The target is the bacterial YdhG-like domain-containing protein.

Target sequence: MRTIETYGQFHEILIDATPPVQDLAFELRTLIQEVYPDVVEVPWPRQRITGFGIGPKKMSEHFCYIAVHRHHINLGFNHGGCLDDPTGLLGGEGKKFRHIKLATPDDIDHGALRQLLEIALYERRAALS

Starting minibinder: RKEFANIRLSSDPDEWTDDDSSIAVMIAFILVDEEGVEELERASLAERAAAVLRFLRRVRREQ

The predicted pose of the binder on its target:
Amino acid sequence: MRTIETYGQFHEILIDATPPVQDLAFELRTLIQEVYPDVVEVPWPRQRITGFGIGPKKMSEHFCYIAVHRHHINLGFNHGGCLDDPTGLLGGEGKKFRHIKLATPDDIDHGALRQLLEIALYERRAALS
Amino acid sequence: RKEFANIRLSSDPDEWTDDDSSIAVMIAFILVDEEGVEELERASLAERAAAVLRFLRRVRREQ
């Protein structure tokens, strides 16, 4: 994984989160890296987010992001409207602004979440080829 | 941009739901990545919220 710290460091996005949410953020970051070991991460701590992509550009090259709140995380999908969602994990209004709300490690279905991350990654690879 | 024309967010960001906040994040990505609004890179949450609301007003006017 390559982290571009132009806006700051990953741990800084956790400053207002409870310890369980901090642990969850690290777990999700690890899962994303397992799905795509060469992923480019761009933390944006002032916005309490970190984005993940094929490259550094936040919209054109990113396929997901972690938004950290005090008591939960939203795992967002930059191009969620373009994704097949076979297990129905994506929340949010309409088909365009898609995210998954996670509050505890028990909310992580690793198999289903890995599948969705792979779908999002391959959508972005296809769009950029 | 047309996909945002029907989006309505409260003028008070403290009233934003998680769905509203996800919309705001996506708009912030567009502003930085597609419109080159570089000052947003180091903006506070309040400054981002103001920029997001200006973007939505602009998109509605352009419809």
């Amino acid at each position: 994984m390559r982290t571009i710290e132009t806006y700051g460091q990953f741990h800084e996005i956790l400053i207002d989160a409870t310890p369980p949410v901090q642990d969850l953020a690290f777990e999700l970051r690890t899962l994303i890296q397992e799905v795509y070991p060469d992923v480019v991460e761009v933390p944006w701590p002032r916005q309490r987010i970190t984005g993940f992509g094929i490259g550094p550009k936040k919209m054109s090259e990113h396929f997901c992001y972690i938004a950290v709140h005090r008591h939960h995380i939203n795992l967002g999908f930059n191009h969620g409207g373009c994704l097949d969602d076979p297990t129905g994990l994506l929340g949010g209004e309409g088909k365009k602004f898609r995210h998954i709300k996670l509050a505890t490690p028990d909310d992580i279905d690793h198999g289903a979440l890995r599948q969705l991350l792979e779908i999002a990654l391959y959508e972005r690879r296809a769009a950029l080829s | 941009r047309k996909e945002f024309a029907n989006i309505r967010l409260s003028s008070d960001p403290d009233e934003w739901t998680d769905d509203d906040s996800s919309i705001a994040v996506m708009i912030a990505f567009i502003l930085v990545d597609e419109e080159g609004v570089e000052e947003l890179e180091r903006a506070s949450l309040a400054e981002r919220a103001a920029a997001v609301l200006r973007f939505l007003r602009r998109v509605r006017r352009e419809q």

None of these binders has been made or tested, so every structure and binding effect here is a prediction.

## Step 1: Arg42

Swapping binder Arg42 to Ile likely disfavors complex formation, and by a wide margin. Arg42 ends helix 2, where its backbone hydrogen-bonds to target Arg46. The variant has no reliable docked position. Isoleucine could form the same backbone bond, so its branched, nonpolar side chain may instead disturb the local shape of the chain. The starting design remains the incumbent.

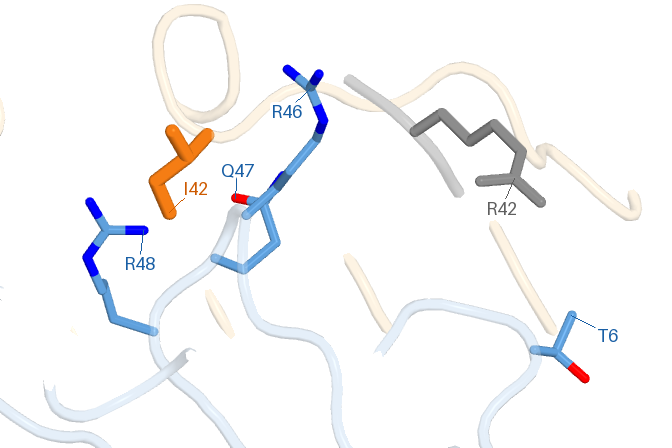
Binder Arg42 (gray) to Ile (orange) is overlaid on the earlier pose, with target Thr6, Arg46, Gln47 and Arg48 in blue. Each close-up shows one of several predicted models, with close polar atoms joined by dashes; the discussion ignores those that don't recur across predictions.

## Step 2: Ala28

Flagging binder Ala28 to Leu: the predicted binding is tighter than the incumbent's. From helix 1, alanine touches only target Trp44, while leucine also reaches target Gln47, plausibly filling spare room beside the aromatic ring. Binder Val32 now meets target Lys58, and binder Glu41 gains packing with target Trp44 and a salt bridge to target Lys58. Binder Ala43 and Leu45 give up contacts with target Gln47. Leu28 is carried forward.

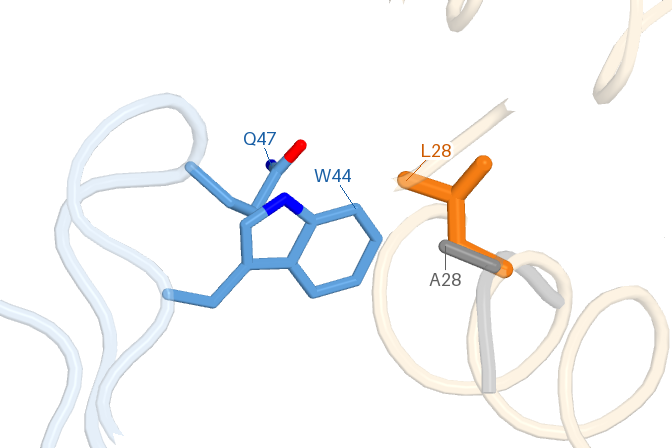
Binder Ala28 to Leu is shown with target Trp44 and Gln47.

## Step 3: Asp19, Ser22 and Glu41

The binder with Asp19 to Glu, Ser22 to Tyr and Glu41 to Lys looks, in prediction, like a major setback. In the incumbent, Asp19 grazes target His99 and Ser22 hydrogen-bonds to it, while Glu41 on helix 2 engages target Tyr7, Trp44 and Lys58. The variant cannot be placed with confidence. Turning the salt bridge with target Lys58 into a repulsion is one suspect and the bulk of tyrosine another, but neither is isolated. All three swaps are dropped.

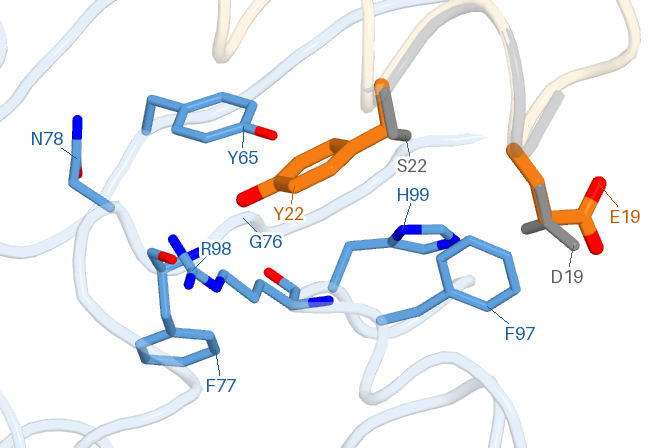
Binder Ser22 to Tyr and Asp19 to Glu are overlaid on the earlier pose near target Tyr65, Asn78, Phe97 and His99.

## Step 4: Arg48

Arg48 to Trp on the binder: predicted binding is down against the incumbent. From helix 3, arginine lies against target Trp44 and Arg46 and hydrogen-bonds to the Arg46 backbone and to target Gln47. Tryptophan only rests on Gln47. In this background the lost hydrogen bonds seem to outweigh gains elsewhere, such as a salt bridge from binder Asp18 to target Lys101. The incumbent stands.

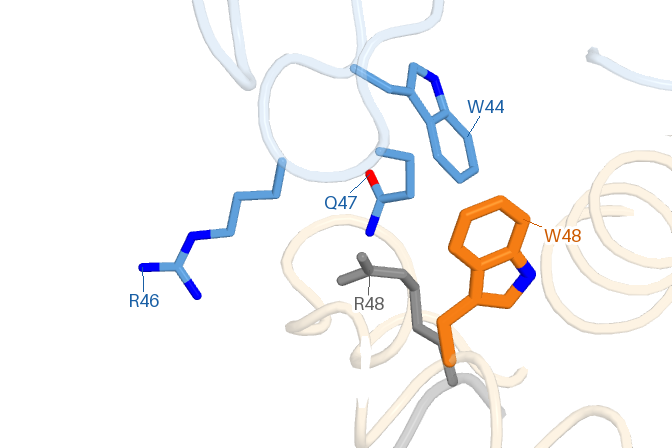
Binder Arg48 to Trp is shown with target Trp44, Arg46 and Gln47.

## Step 5: Val25

Evaluated in the binder, Val25 to Lys hurts predicted binding. Valine sits on helix 1 against target Tyr65, whereas lysine turns to target Gln47 and hydrogen-bonds to its backbone. The binder shifts, its Asp18 losing hydrogen bonds to target His72 and Asn74, and its Ser22 the bond to target His99. A long, charged side chain probably fits this nonpolar spot poorly. Val25 stays.

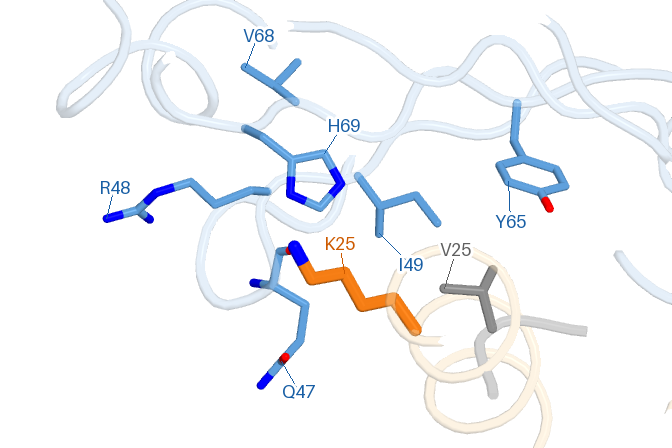
Binder Val25 to Lys is shown near target Gln47, Ile49, Tyr65 and His69.

## Step 6: Glu3, Asp18 and Ile30

The binder mutant with Glu3 to Lys, Asp18 to Thr and Ile30 to Leu is predicted to be strongly affinity-reducing. Glu3, in the opening loop, has no lasting target contact. On helix 1, Asp18 hydrogen-bonds to target His72 and Asn74, and Ile30 leans on target Met59. No dependable complex emerges for the variant. Losing the Asp18 carboxylate is a plausible cause, though the swaps cannot be separated. None is kept.

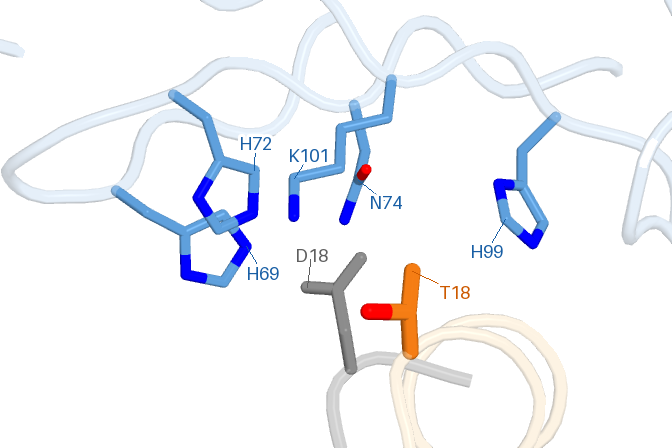
Binder Asp18 to Thr is shown with target His69, His72, Asn74, His99 and Lys101.

## Step 7: Arg48

Swapping binder Arg48 to Phe is expected to disfavor complex formation heavily. Arginine's contacts with target Trp44, Arg46 and Gln47 dwindle to a faint touch on Gln47, and binder Val32 and Glu41 stop packing against target Lys58. A phenyl ring cannot replace the hydrogen bonds, and it makes less contact here than tryptophan, which may explain the larger loss. The incumbent is unchanged.

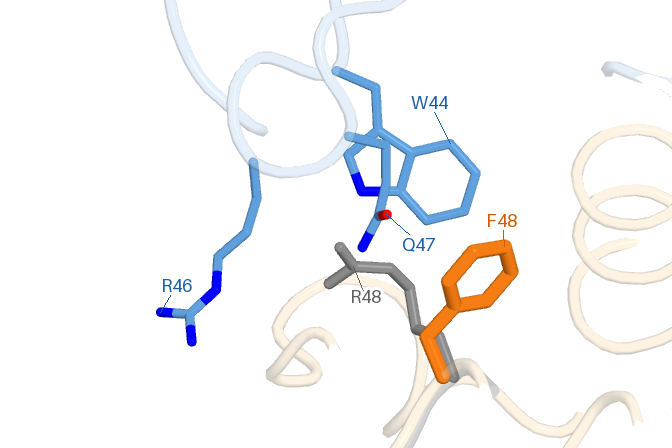
Binder Arg48 to Phe is shown with target Trp44, Arg46 and Gln47.

## Step 8: Ala43

Flagging binder Ala43 to Ser: the predicted binding is about the same as the incumbent's. In the loop between helices 2 and 3, either residue only brushes target Arg46, so the added hydroxyl apparently finds no useful partner. Binder Val25 picks up target Ile49 without evident benefit. Ala43 stays.

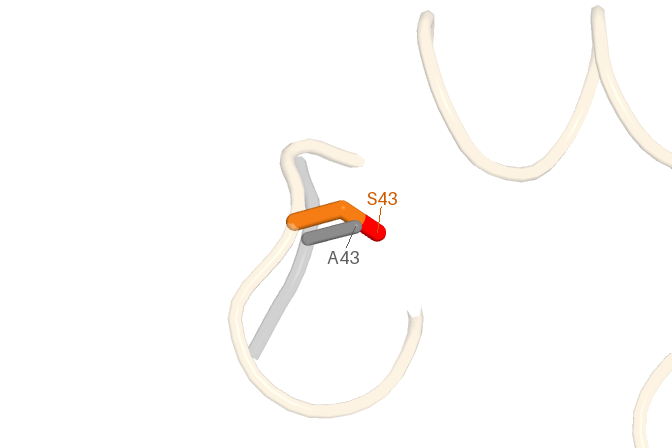
Binder Ala43 to Ser is shown with no target residue near enough to draw.

## Step 9: Asp19, Val25 and Asp33

The binder with Asp19 to Arg, Val25 to Ile and Asp33 to Ser looks far weaker in prediction. All three lie on helix 1. Asp19 skims target His99 and Val25 meets target Tyr65. Asp33 nestles against target Lys57 and Met59, hydrogen-bonding to the backbone of target Met59 and Ser60 and to the Ser60 side chain. The variant finds no convincing fit. Serine may be too short to hold that loop, although the other swaps could contribute. The set is discarded.

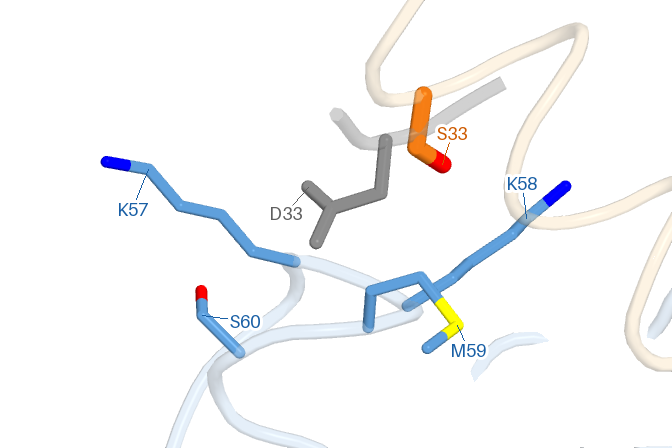
Binder Asp33 to Ser is shown with target Lys57, Lys58, Met59 and Ser60.

## Step 10: Ile23

Ile23 to Met on the binder: computed binding is down against the incumbent. Both side chains reach from helix 1 to target Phe97, so the local contact does not explain the drop. Farther away, binder Glu41 loses packing with target Trp44 and Lys58, and binder Asp18 trades its hydrogen bond to target Asn74 for a salt bridge to target Lys101. Ile23 stays.

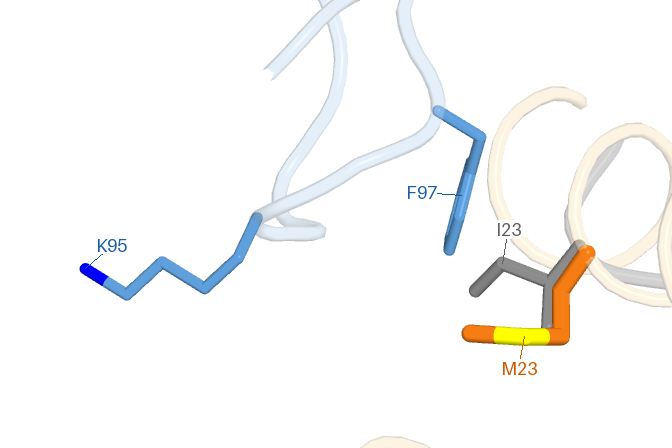
Binder Ile23 to Met is shown with target Lys95 and Phe97.

## Step 11: Ser22

Evaluated in the binder, Ser22 to Arg neither helps nor hurts predicted binding. This helix 1 position keeps its hydrogen bond to target His99 and adds packing against it, while binder Asp18 loses its bond to target Asn74. There seems to be room for a long, flexible polar residue, with gain and loss perhaps cancelling. The incumbent keeps Ser22.

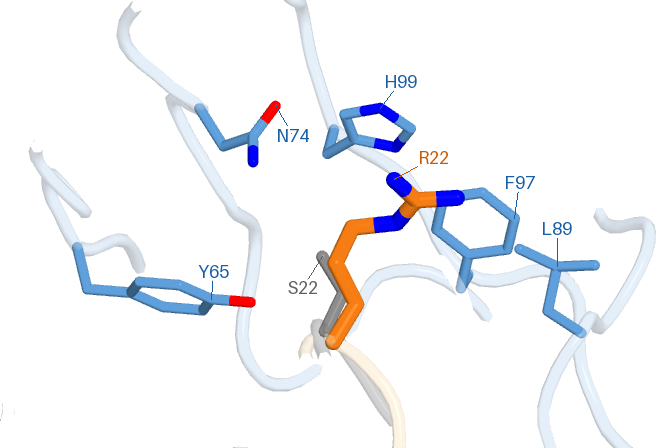
Binder Ser22 to Arg is shown near target Tyr65, Asn74, Phe97 and His99.

## Step 12: Asp33

The binder mutant Asp33 to Leu is classed, by prediction, as sharply affinity-reducing. Aspartate hydrogen-bonds to target Met59 and Ser60, and with leucine the binder's placement becomes uncertain. Leucine is similar in shape, but its side chain accepts no hydrogen bonds, which suggests that this target loop needs a polar partner. The swap is dropped.

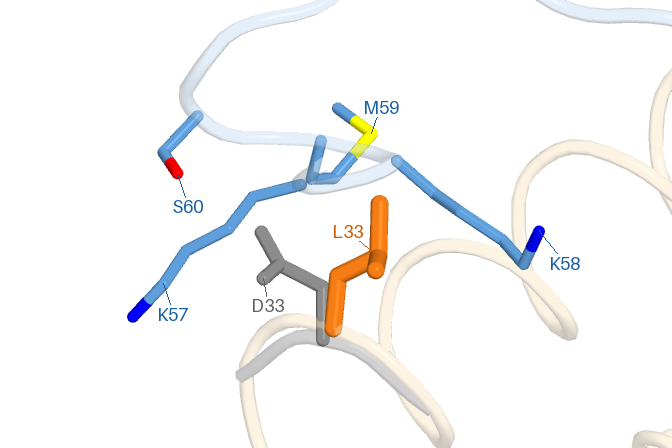
Binder Asp33 to Leu is overlaid on the earlier pose beside target Lys57, Lys58, Met59 and Ser60.

## Step 13: Val32, Leu40 and Glu41

Together, binder Val32 to Ala, Leu40 to Ile and Glu41 to Asp are expected to disfavor complex formation. Ala32 still touches target Lys58, and Ile40 on helix 2 meets target Trp44 more fully than leucine does. Asp41 leaves target Tyr7 and Lys58, forming a hydrogen bond to target Trp44 and a salt bridge to target Arg46. Binder Arg48 loses its contacts with Trp44 and Arg46, so the shorter acid may compete for those partners, though no swap is isolated. The incumbent stands.

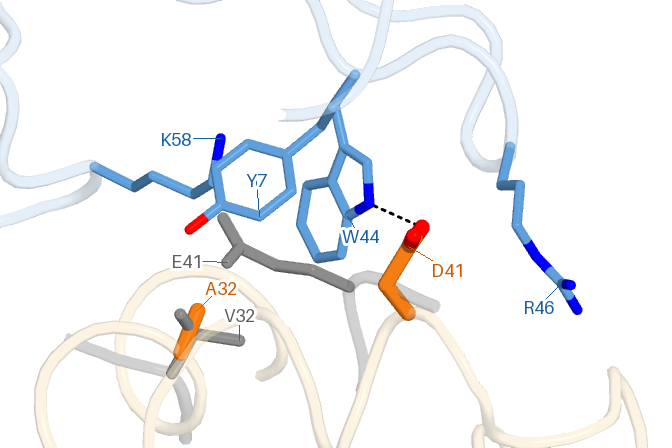
Binder Glu41 to Asp and Val32 to Ala are shown with target Tyr7, Trp44, Arg46 and Lys58.

## Step 14: Ser21

Flagging binder Ser21 to Thr: the modelled binding is tighter than the incumbent's. Neither residue makes a persistent target contact from this spot on helix 1, and no other contact changes, so the contacts leave the gain unexplained. Thr21 joins Leu28 in the new incumbent.

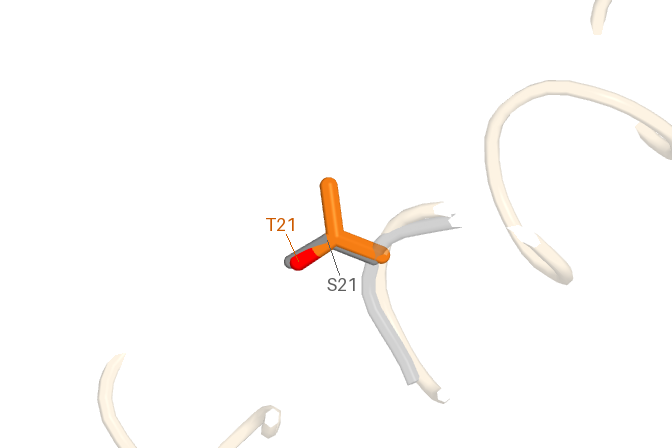
Binder Ser21 to Thr is shown with no target residue in drawing range.

## Step 15: Met26, Phe29 and Leu40

The binder with Met26 to Tyr, Phe29 to Asp and Leu40 to Ile looks like a large loss in predicted binding. On helix 1, Met26 touches target Met59, Asn78 and Phe97, and Phe29 sits among target Trp44, Ile49, Lys58, Met59, Tyr65 and Asn78. Binder Leu40 only grazes target Trp44. The variant has no trustworthy bound arrangement. Burying a carboxylate in the largely nonpolar site of Phe29 is the likeliest cause, but it is not tried alone. Nothing is carried forward.

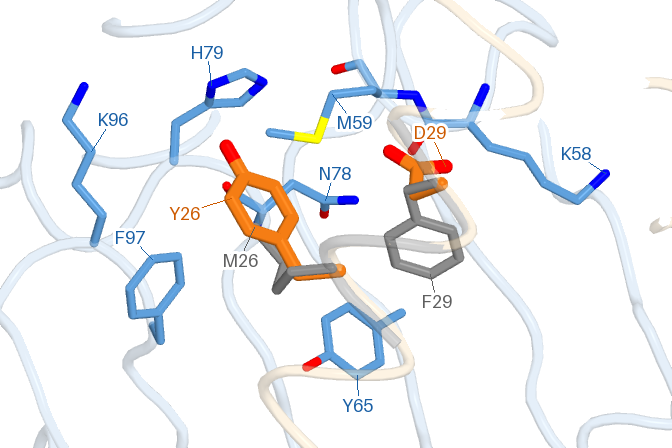
Binder Phe29 to Asp and Met26 to Tyr are overlaid on the earlier pose near target Met59, Tyr65, Asn78 and Phe97.

## Step 16: Asp33

Asp33 to Glu on the binder: predicted binding is far down against the incumbent. Glutamate lies along target Lys57, Lys58 and Met59 and hydrogen-bonds to the Lys58 and Met59 backbone, but it loses aspartate's bonds to target Ser60. In this background, the extra methylene seems to carry the carboxylate out of register. Added packing of binder Leu28 and Arg48 against target Gln47 does not compensate, and the incumbent stands.

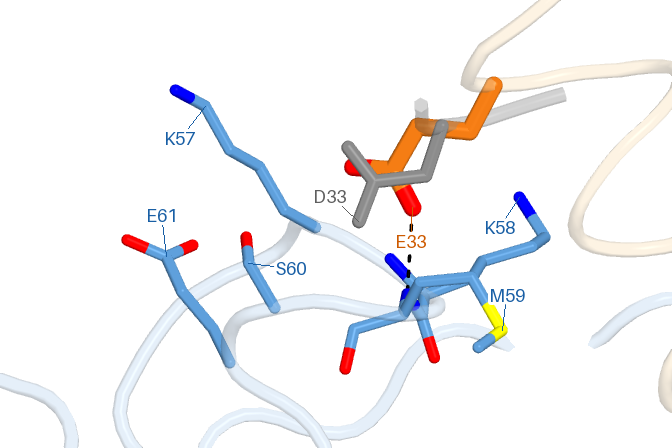
Binder Asp33 to Glu is shown with target Lys57 through Glu61.

## Step 17: Phe4, Phe29 and Ile30

Evaluated together in the binder, Phe4 to Tyr, Phe29 to Gln and Ile30 to Asp severely hurt predicted binding. In the incumbent, Phe4 reaches from the opening loop to target Phe97, Phe29 fills the site around target Trp44 and Tyr65, and Ile30 covers target Met59. The variant cannot be docked reliably. Making neighboring hydrophobic positions polar probably spoils this face of helix 1, though each swap's share is unknown. All three are dropped.

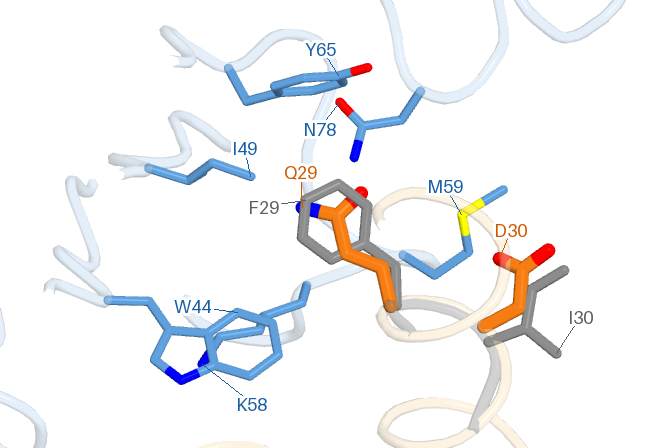
Binder Phe29 to Gln and Ile30 to Asp are overlaid on the earlier pose near target Trp44, Ile49, Met59 and Tyr65.

## Step 18: Asp33, Arg42 and Arg48

The binder mutant with Asp33 to Glu, Arg42 to Asn and Arg48 to Trp is predicted to be affinity-enhancing. Glu33 now retains aspartate's hydrogen bonds to target Met59 and Ser60 and also bonds to the target Lys58 backbone. Asn42 keeps arginine's contact with target Tyr7 and adds a backbone hydrogen bond to target Arg46. Trp48 exchanges arginine's contacts for packing against target Gln47 and Ile49. Elsewhere, binder Thr21 reaches target His69, while binder Phe29 leaves target Ile49 and binder Glu41 loses its salt bridge to target Lys58.

Glu33 and Trp48 each lower predicted binding when introduced alone, so the gain appears to depend on the combination, perhaps through a reseating that lets glutamate reach target Ser60. Asn42 is never tried alone and cannot take the credit. All three swaps are kept.

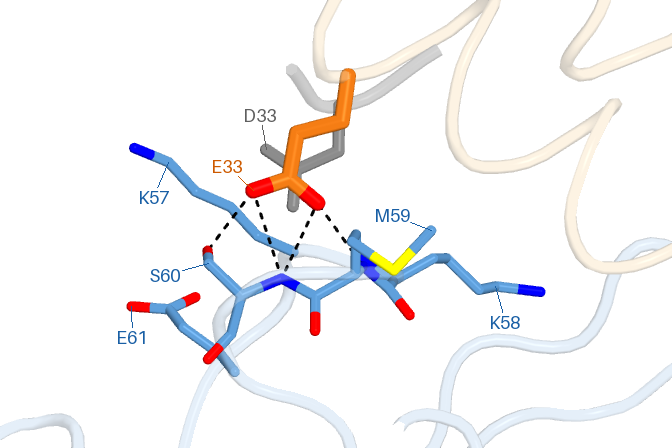
Binder Asp33 to Glu is shown beside target Lys57, Lys58, Met59, Ser60 and Glu61.

## What the predictions favor

The best design carries Ser21 to Thr, Ala28 to Leu, Asp33 to Glu, Arg42 to Asn and Arg48 to Trp. It is predicted to bind far better than the starting design, with a confidently modelled interface.

Final sequence: RKEFANIRLSSDPDEWTDDDTSIAVMILFILVEEEGVEELENASLAEWAAAVLRFLRRVRREQ

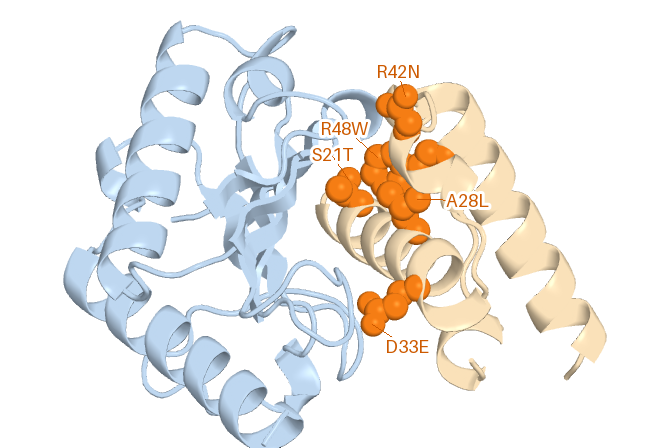
The whole final complex shows the target in pale blue and the binder in pale orange, with side chains that differ from the start as orange spheres.

The predictions favor a hydrophobic center on binder helix 1. Val25 meets target Ile49 and Tyr65, Met26 meets target Phe97, and Leu28, Phe29 and Val32 gather around target Trp44. Leucine is preferred to alanine at position 28. Avoid lysine at 25, and probably polar residues at 29 and 30, although those are tried only in combinations.

Acidic hydrogen-bond acceptors are favored on either side of that center. Binder Asp18 engages target His72, Asn74 and Lys101, and binder position 33 needs a carboxylate that reaches target Ser60 as well as the neighboring backbone. Avoid leucine there, and use glutamate only where the Ser60 bonds survive.

Beyond helix 1, the favored binder keeps Glu41 against target Tyr7 and Trp44 and has a polar residue at 42, where isoleucine is costly. Position 48 favors arginine unless tryptophan comes with Glu33 and Asn42, and phenylalanine is a poor substitute. Positions 22 and 43 tolerate arginine and serine respectively without gain, and threonine at 21 helps for no clear structural reason. Treat Glu33, Asn42 and Trp48 as a set, because their predicted benefit is seen only together.